# Mutating an antibody Fv against a YdaS/YdaT antitoxin

Our target is a putative antitoxin of a toxin-antitoxin system, YdaS/YdaT, from Giesbergeria.

Target sequence: MNPIPIEARRELAKKSGIGDDYLYQVLTRRKPASLELCINLERESQRAITCEDLRPDIDWAYLRGTAKATTTEQGAGHA

Starting Fv, numbered sequentially along each chain: VH: EVQLQQSGAELVKPGASVKLSCTASGFTITSFHMHWVKQRPEKGLEWIGRIQPRDGITKYDPKFQDKATITADTSSNTAYLQLSSLTSEDTAVYYCAGSVLRVMWYWGQGTTLTVSS VL: DIQMTQSPASLSASVGETVTITCRASGNIKDYLAWYQQKQGKSPQLLVYNANKLLDGVPSRFSGSGSGTQYSLKINSLQPEDFGSYYCQHGSTNSWTFGGGTKLEIK

Predicted complex (target, then binder):
């Protein structure tokens, strides 16, 4: 995961209620992000950093409700 | 070292199209929104639009909706601005910029476009 | 969408003077405002982000202030390298707008 500007990282850490060094370790994959932290970072970064970036092992498409169904009947596409 | 390197100056005829490029080094454009900004001589900065390179989603200022097309190629770490149906009003310097957290942190050196008969 | 009104459009000042440049937003922008400096023939450079936070390496004689719809950039004790153009900018998910700019010239 590529780092963002250090000033942006510091601001993001402050907005997310965590330390800047800890955020650096999460962004460089030296420490895992909790699911709550993934959501907070995505929200506060305005999707510059996504849950998929932080935890690619999680089925985020399912959680977002964007996973493709194989055989289910669908309404107007807004389920 | 972070850099946005823009393509070279262009001299084009009215009615033509042009495609300008902006290649990032030192960071990956997928972690940023990539913007294009116009500056005519003796004029201020005008925001053209931006792209989210990860998913290709764009937004444009209404003045440029029918003039500009912004694209990105994540494999080459490059954003592009295509300008169509060129007129003398399109003569300007065009900057690319990279934003995160609502701020444009990185700027390219600018590309001069001259539209002349 | 948000419109930014920047004043003055031009300003003449001497080295050592203090100047203030103002941006007014058409609606509450919640401190999502940045200030950029553009020296003649160069690309813009970030000075201040989030209304009042100085980019590392920017001299402390620069300061940003304001809230809501009214924001200012203050430059204390002007130096020769401070002359050029200044722009405020608001950015959000749906709105990216520059102020009209202020050209700061040597008197």
């Amino acid at each position: 995961m590529n780092p963002i500007p250090i000033e942006a990282r510091r601001e993001l850490a402050k907005k997310s209620g965590i330390g800047d060094d800890y955020l650096y370790q999460v962004l460089t994959r030296r420490k895992p992000a909790s699911l709550e932290l993934c959501i907070n970072l995505e929200r506060e970064s305005q999707r510059a950093i996504t849950c998929e970036d932080l935890r690619p092992d999680i089925d985020w498409a399912y959680l977002r409700g964007t996973a493709k169904a194989t055989t289910t009947e669908q309404g107007a596409g807004h389920a | 070292e972070v850099q946005l390197q823009q393509s070279g100056a262009e001299l084009v005829k009215p009615g033509a199209s042009v495609k300008l490029s902006c290649t990032a080094s030192g960071f990956t454009i997928t972690s940023f929104h990539m913007h294009w900004v116009k500056q005519r001589p003796e004029k201020g900065l005008e925001w053209i639009g931006r792209i989210q390179p990860r998913d290709g989603i764009t937004k444009y200022d209404p003045k440029f909706q029918d003039k500009a097309t912004i694209t990105a190629d994540t494999s080459s770490n490059t954003a592009y601005l295509q300008l169509s149906s060129l007129t003398s009003e399109d003569t300007a310097v065009y900057y690319c910029a990279g934003s995160v957290l609502r701020v444009m942190w990185y700027w390219g050196q600018g590309t001069t476009l001259t539209v002349s008969s | 969408d948000i419109q930014m009104t920047q004043s003055p459009a031009s300003l003449s000042a001497s080295v050592g003077e203090t100047v203030t440049i103002t941006c007014r937003a058409s609606g509450n922008i919640k401190d999502y405002l940045a200030w950029y400096q553009q020296k003649q023939g160069k690309s813009p450079q970030l000075l201040v982000y989030n209304a009042n936070k100085l980019l590392d390496g920017v001299p402390s004689r620069f300061s940003g202030s304001g809230s809501g719809t009214q924001y200012s950039l203050k430059i204390n004790s002007l130096q020769p390298e401070d002359f050029g153009s200044y722009y405020c900018q608001h950015g959000s998910t749906n709105s990216w707008t520059f102020g009209g700019g202020t050209k700061l010239e040597i008197k």

Every structure and every verdict on binding here is a computed prediction, and none has been tested by experiment.

Variant 1. We begin with heavy-chain R102H + light-chain L55V, and the pair ranks about the same as the starting design. Histidine keeps arginine's hydrogen bond and packing with target Q46 while removing a positive charge from beside target K15. The shorter valine gives up most of leucine's contact with target E7. These effects may cancel, or both may be small. The starting design remains the current lead.

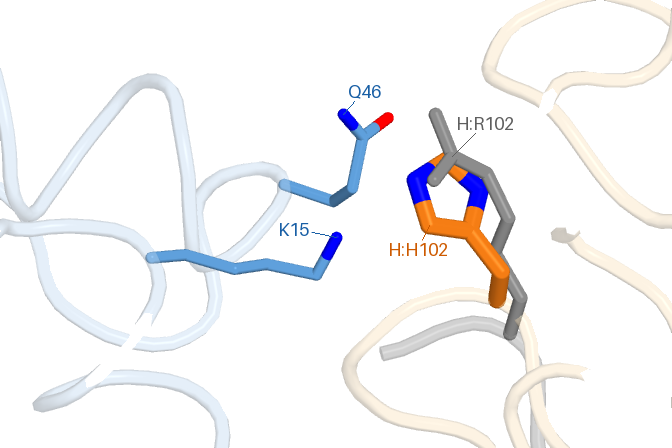
Heavy-chain R102H near target K15 and Q46, with the old side chain in gray, the new one in orange and target residues in blue. Here and below, any dashes link polar atoms that lie close in one sampled model; the text follows the consensus of the predictions, so the two can differ.

Variant 2. With heavy-chain V100L + R102H, the modelled interface improves. In CDR-H3, valine rested on target A48, whereas the longer leucine reaches the hydrophobic target I4. H102 now only grazes target Q46. Elsewhere, light-chain Y32 gains a hydrogen bond to target K15, and heavy-chain L101 leaves target S45. Given variant 1, leucine is the likelier contributor, though it is not tested alone. Both mutations carry forward into the current lead.

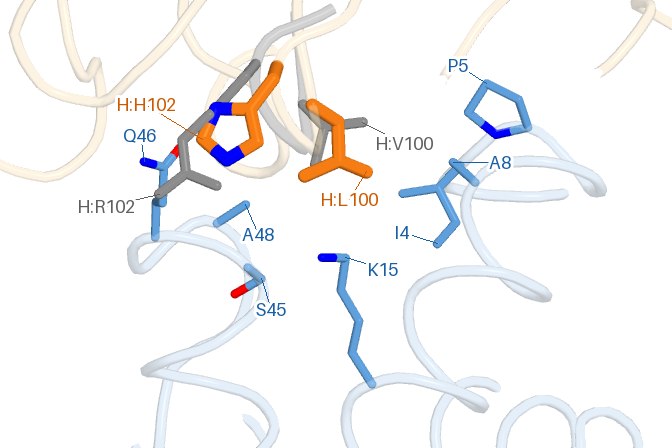
Heavy-chain V100L + R102H among target I4, A8, K15, Q46 and A48.

Variant 3. Heavy-chain G26R + L101I + W105K + Y106R is far less likely to bind, by the model, and has no reliable placement on the target. In the lead, G26 is peripheral, but L101 lies against target A8, E11 and L12, W105 covers target P5, E7 and A8, and Y106 meets target P5. Replacing two rings with charged side chains plausibly suits this largely nonpolar patch poorly.

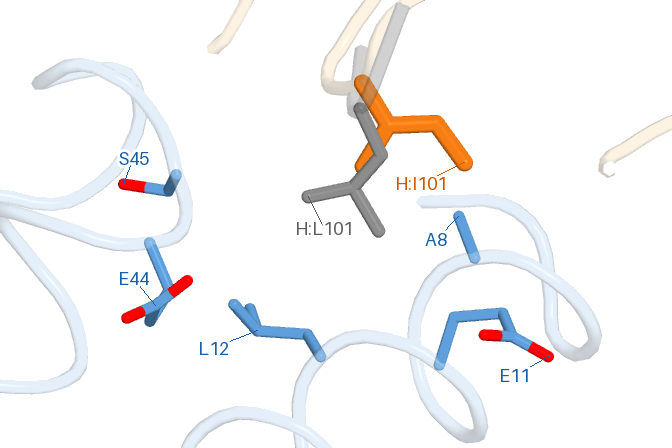
Heavy-chain L101I, laid onto the earlier design's pose, with target A8, E11 and L12.

Variant 4. Heavy-chain L100T + W105R + light-chain N50R + K53S is predicted to destabilize the complex severely. The model settles on no dependable pose, so we can only say what is at stake. The heavy-chain mutations put polar groups where the lead covers target I4, P5 and A8. The light-chain pair, in CDR-L2, replaces the residues that give target E11 a hydrogen bond and a salt bridge.

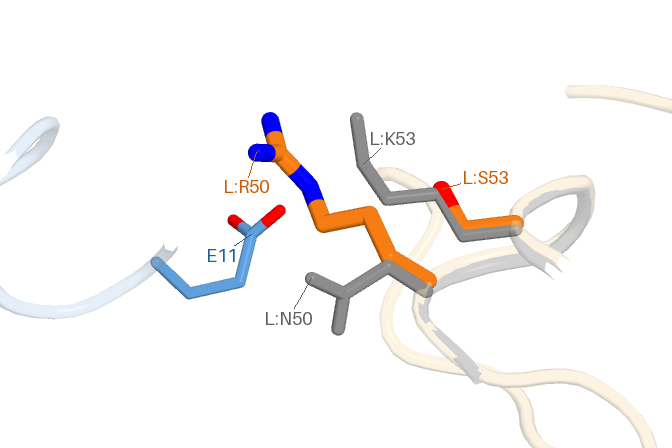
Light-chain N50R + K53S beside target E11, superposed on the earlier design's pose.

Variant 5. For heavy-chain T30S + S31D + L101N + light-chain L55K, predicted affinity is much lower, and the bound arrangement is uncertain. T30 and S31 only skim the target in the lead, while L55 leans on target E7 and L101 sits against the target helix carrying A8 and L12. Burying a polar amide on that helix could be costly, but we cannot separate its effect from the others.

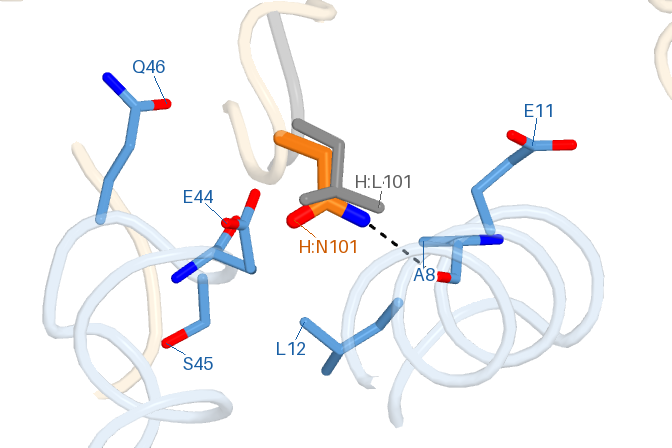
Heavy-chain L101N facing target A8, E11, L12 and S45.

Variant 6. Heavy-chain H33N leaves the ranking essentially unchanged. This CDR-H1 histidine hydrogen-bonds to the backbone of target Q46, and asparagine finds no lasting contact. The salt bridge from heavy-chain D55 to target R47 and the bond from light-chain Y32 to target K15 also go. A new hydrogen bond from heavy-chain S31 to the backbone of target A48 may partly compensate. We keep variant 2.

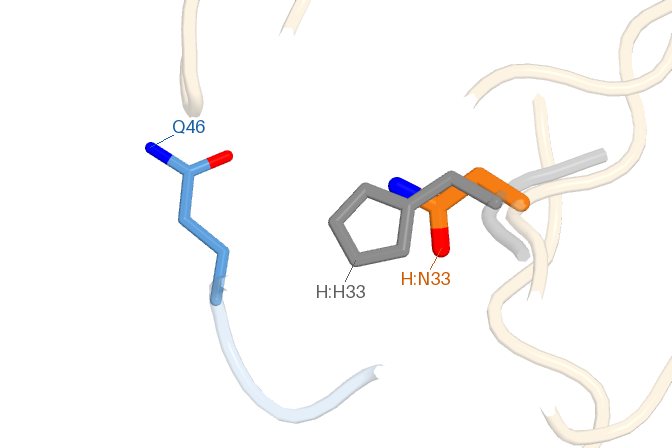
Heavy-chain H33N next to target Q46.

Variant 7. Heavy-chain S31N + L100N ranks far worse than the current lead, with no trustworthy pose to inspect. S31 was only brushing target P3 and A48, whereas L100 was seated on target I4. Asparagine is close to leucine in size but polar, so lost hydrophobic packing is a reasonable guess, although the two mutations are not separated here.

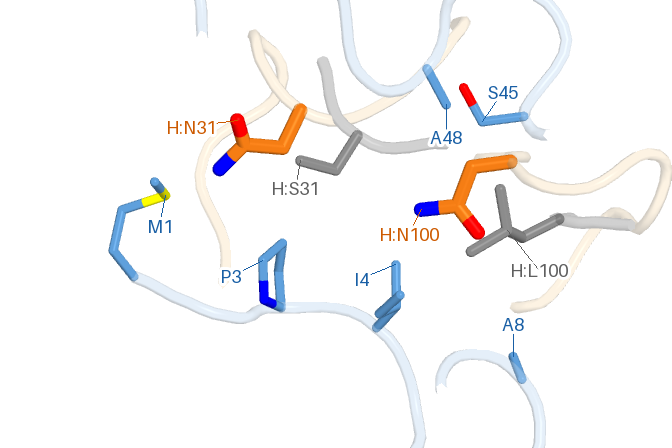
Heavy-chain S31N + L100N with target P3, I4, A8 and A48.

Variant 8. Under heavy-chain F32L + light-chain Y49E + L55I + D56W, the modelled interface deteriorates sharply, and the Fv cannot be placed with confidence. In the lead, F32 covers target I4 and P5, and all three light-chain residues meet target E7. Y49 also touches target E11, so a glutamate there would face two acidic side chains. Repulsion is one plausible cause among several.

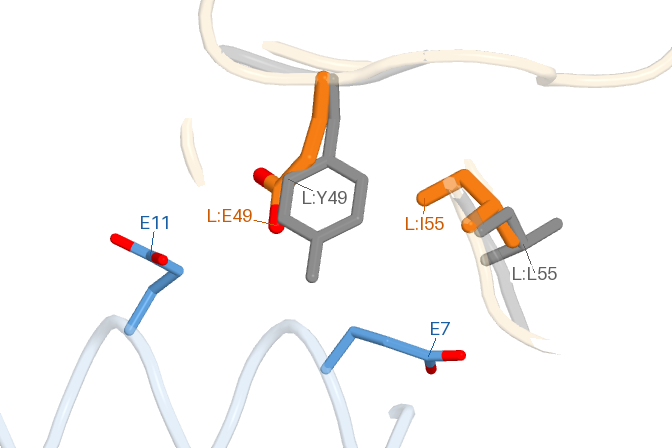
Light-chain Y49E + L55I, laid onto the earlier design's pose, near target E7 and E11.

Variant 9. Light-chain T93D makes little difference to predicted affinity. Threonine in CDR-L3 hydrogen-bonds to target Q46, and aspartate does too. A glutamine amide can donate a hydrogen bond to either side chain, which probably explains the tolerance. The mutation is not carried forward.

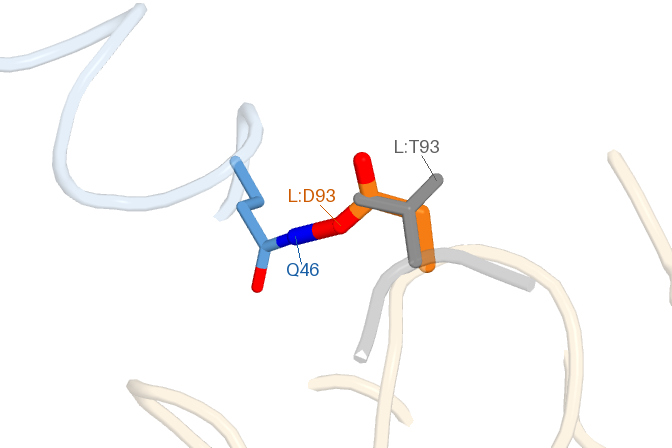
Light-chain T93D alongside target Q46.

Variant 10. Heavy-chain F32L + L101A + light-chain N50G + L55K is less likely to bind, by the model. L32 lets go of target I4 and P5, A101 no longer reaches target A8, and G50 loses the hydrogen bond to target E11. Heavy-chain W105 also slips off target P5. There are gains, including a salt bridge from K55 to target E7, but apparently they do not repay the losses.

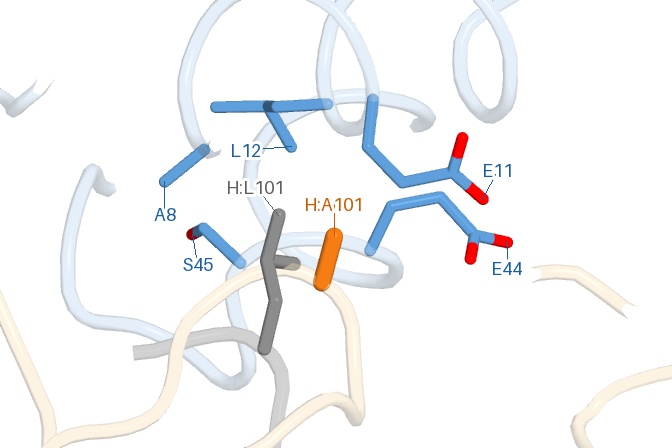
Heavy-chain L101A opposite target A8, E11 and L12.

Variant 11. Heavy-chain H33L + L101A + Y106G + light-chain D56L is predicted to destabilize the complex greatly. No credible pose emerges. Alanine and glycine strip away side chains that covered target P5, A8 and L12, and leucine cannot reproduce the H33 hydrogen bond to target Q46. D56 bonds to target E7 through its own backbone, so the effect of replacing it is harder to judge.

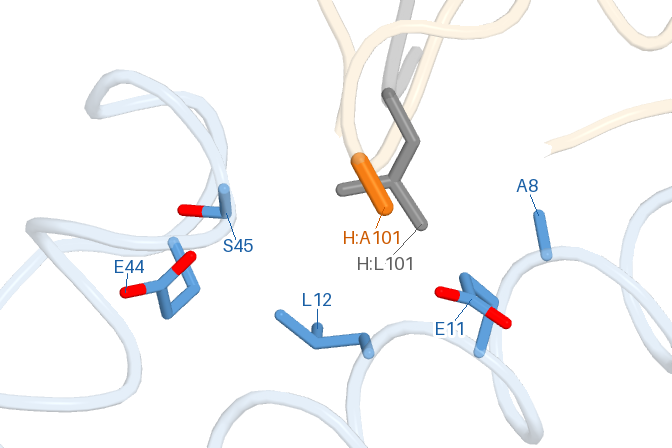
Heavy-chain L101A amid target A8, E11, L12, E44 and S45.

Variant 12. Heavy-chain Y106I + light-chain L55V ranks worse. Isoleucine fails to hold the contact that tyrosine made with target P5, and valine again scarcely reaches target E7. The hydrogen bond from light-chain Y32 to target K15 disappears as well. Aromatic rings stack well against proline, and L55V was part of a neutral pair in variant 1, so suspicion falls on Y106I, without proof.

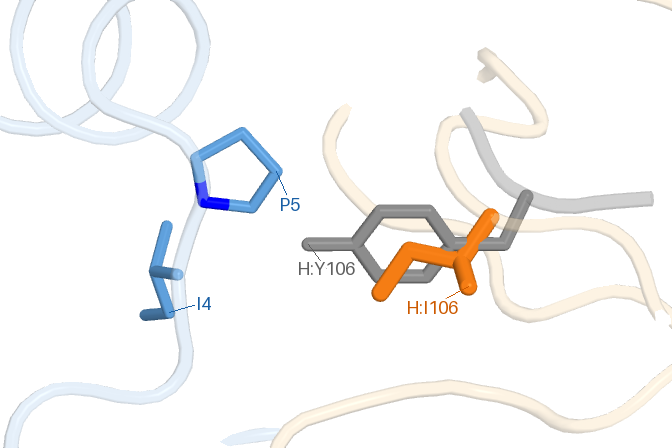
Heavy-chain Y106I near target I4 and P5.

Variant 13. With light-chain Y49V, predicted affinity is lower. This framework tyrosine lies across target E7 and E11, one helical turn apart, and valine keeps hold of neither. Heavy-chain H102 gains a hydrogen bond and packing with target Q46, but not enough to offset the loss, it seems. Even outside the CDRs, the reach of a side chain can matter.

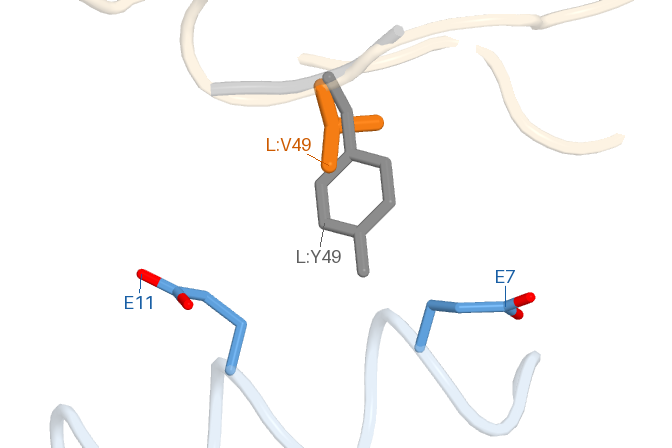
Light-chain Y49V facing target E7 and E11.

Variant 14. When we try heavy-chain Y106M, the modelled interface deteriorates. Methionine still rests on target P5, so the local contact does not explain the result. Other contacts shift both ways: heavy-chain L101 leaves target A8 and heavy-chain R54 leaves target T50, while heavy-chain L100 picks up target S45. Taken with variant 12, this suggests that the ring helps seat the loop in a way these aliphatic side chains do not.

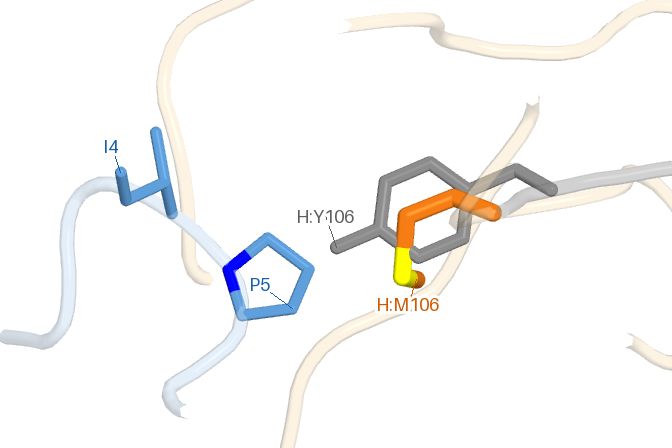
Heavy-chain Y106M beside target I4 and P5.

Variant 15. Heavy-chain S31N + Q52N + S99A + W105Y is predicted to stabilize the complex. In CDR-H2, N52 hydrogen-bonds to the backbone of target Q46, which glutamine hardly touched. Y105 keeps a ring on target P5 and A8 while giving up target E7. N31 stays marginal, and position 99 has no persistent contact before or after. We cannot credit any single mutation, and all four join the current lead.

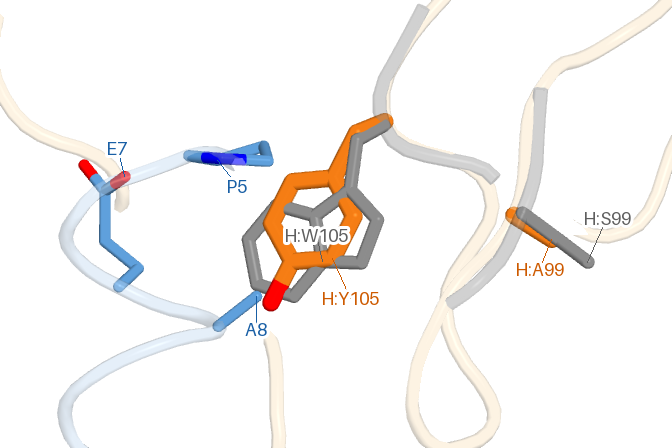
Heavy-chain S99A + W105Y with target P5, E7 and A8.

Variant 16. Heavy-chain N31I + F32V ranks far worse than that new lead. I31 picks up target N2, but V32 loses the phenylalanine's hold on target P5, and light-chain K53 loses its salt bridge to target E11. Every variant that replaces F32 has fallen in the ranking, which argues for the ring, although other mutations always came along.

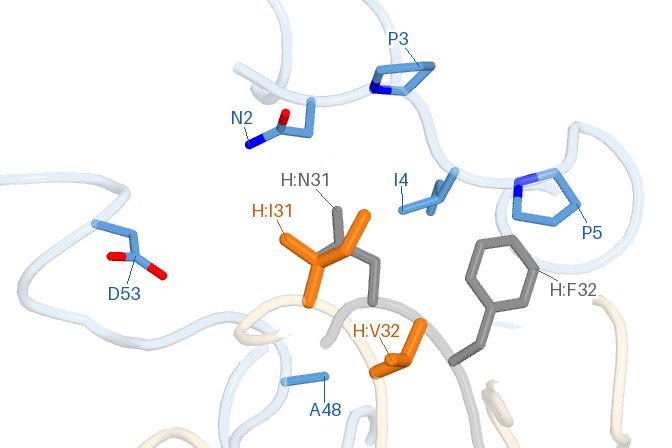
Heavy-chain N31I + F32V near target N2, P3, I4 and P5.

Variant 17. Heavy-chain L100S makes the Fv much less likely to bind, by the model. Leucine nestles against target I4 and A8, which the small, polar serine only brushes. Farther away, light-chain Y49 leaves target E11, and light-chain D56 loses its backbone hydrogen bond to target E7. This single mutation supports a need for hydrophobic bulk here, consistent with the threonine and asparagine of variants 4 and 7.

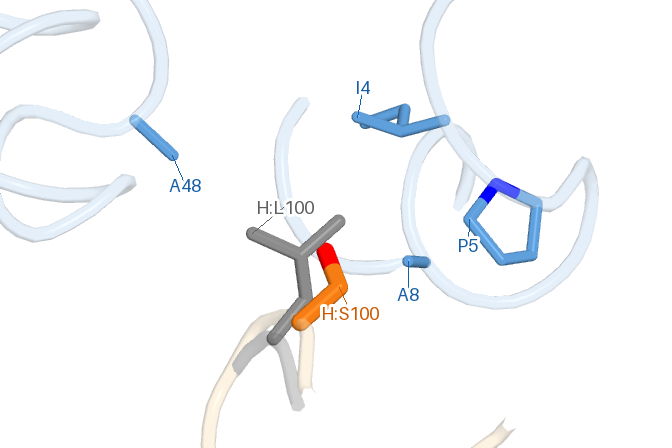
Heavy-chain L100S among target I4, P5, A8 and A48.

Variant 18. With heavy-chain R54K, predicted affinity is higher. Lysine in CDR-H2 preserves the salt bridge to target D53, the packing on target T50 and the hydrogen bond to the backbone of target A48. It also lies against target D53. Arginine's bond to the backbone of target R47 is lost, but heavy-chain N52 now bonds there. The slimmer cation may simply fit this spot better, and we keep it.

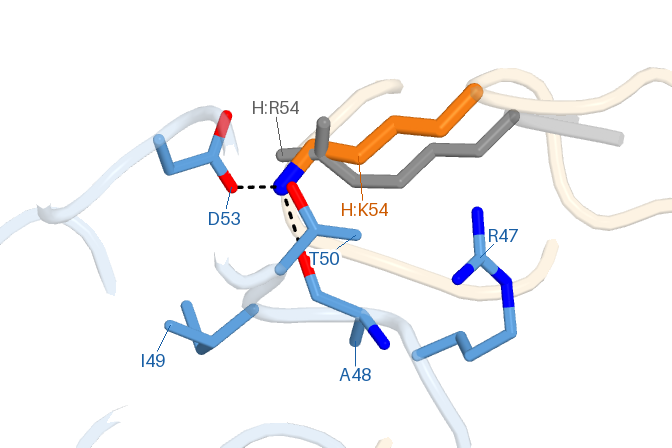
Heavy-chain R54K with target R47, A48, T50 and D53.

Variant 18 is the best design overall. It carries heavy-chain S31N + Q52N + R54K + S99A + V100L + R102H + W105Y, with the light chain unchanged. It ranks far better than the start, though its predicted interface is only moderately confident.

Final sequence: VH: EVQLQQSGAELVKPGASVKLSCTASGFTITNFHMHWVKQRPEKGLEWIGRINPKDGITKYDPKFQDKATITADTSSNTAYLQLSSLTSEDTAVYYCAGALLHVMYYWGQGTTLTVSS VL: DIQMTQSPASLSASVGETVTITCRASGNIKDYLAWYQQKQGKSPQLLVYNANKLLDGVPSRFSGSGSGTQYSLKINSLQPEDFGSYYCQHGSTNSWTFGGGTKLEIK

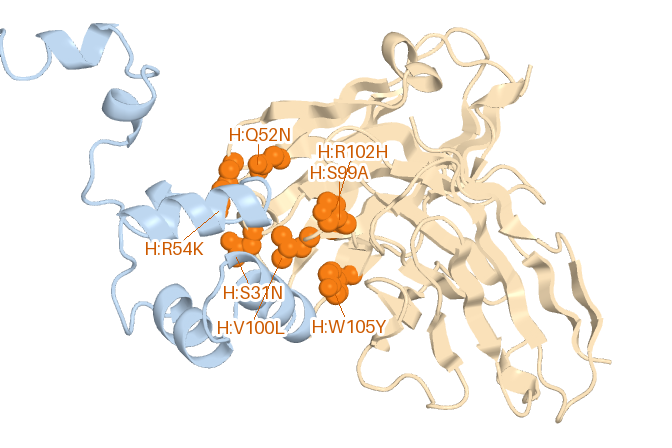
The whole final complex, with the target in pale blue, the binder in pale orange and side chains that differ from the start as orange spheres.

So what does this target want from a binder? The predictions favor nonpolar cover for target I4, P5, A8 and L12, from leucines at heavy-chain 100 and 101 and aromatic rings at heavy-chain 32, 105 and 106. Single mutations support positions 100 and 106, while the case for the others rests on combinations.

Along the acidic face formed by target E7 and E11, they favor the tyrosine at light-chain 49, with light-chain N50 and K53 offering target E11 a hydrogen bond and a salt bridge. Around the target loop from Q46 to T50, the best model uses polar side chains at heavy-chain 33 and 52 to bond to the backbone. It also pairs heavy-chain D55 with target R47, and lysine is preferred to arginine at heavy-chain 54, opposite target D53. Heavy-chain 33 and 102 and light-chain 93 appear to tolerate some polar substitution.

The predictions argue against small, polar or charged side chains on the nonpolar patch, against trading the rings for aliphatic residues and, more tentatively, against another acid facing target E7 and E11.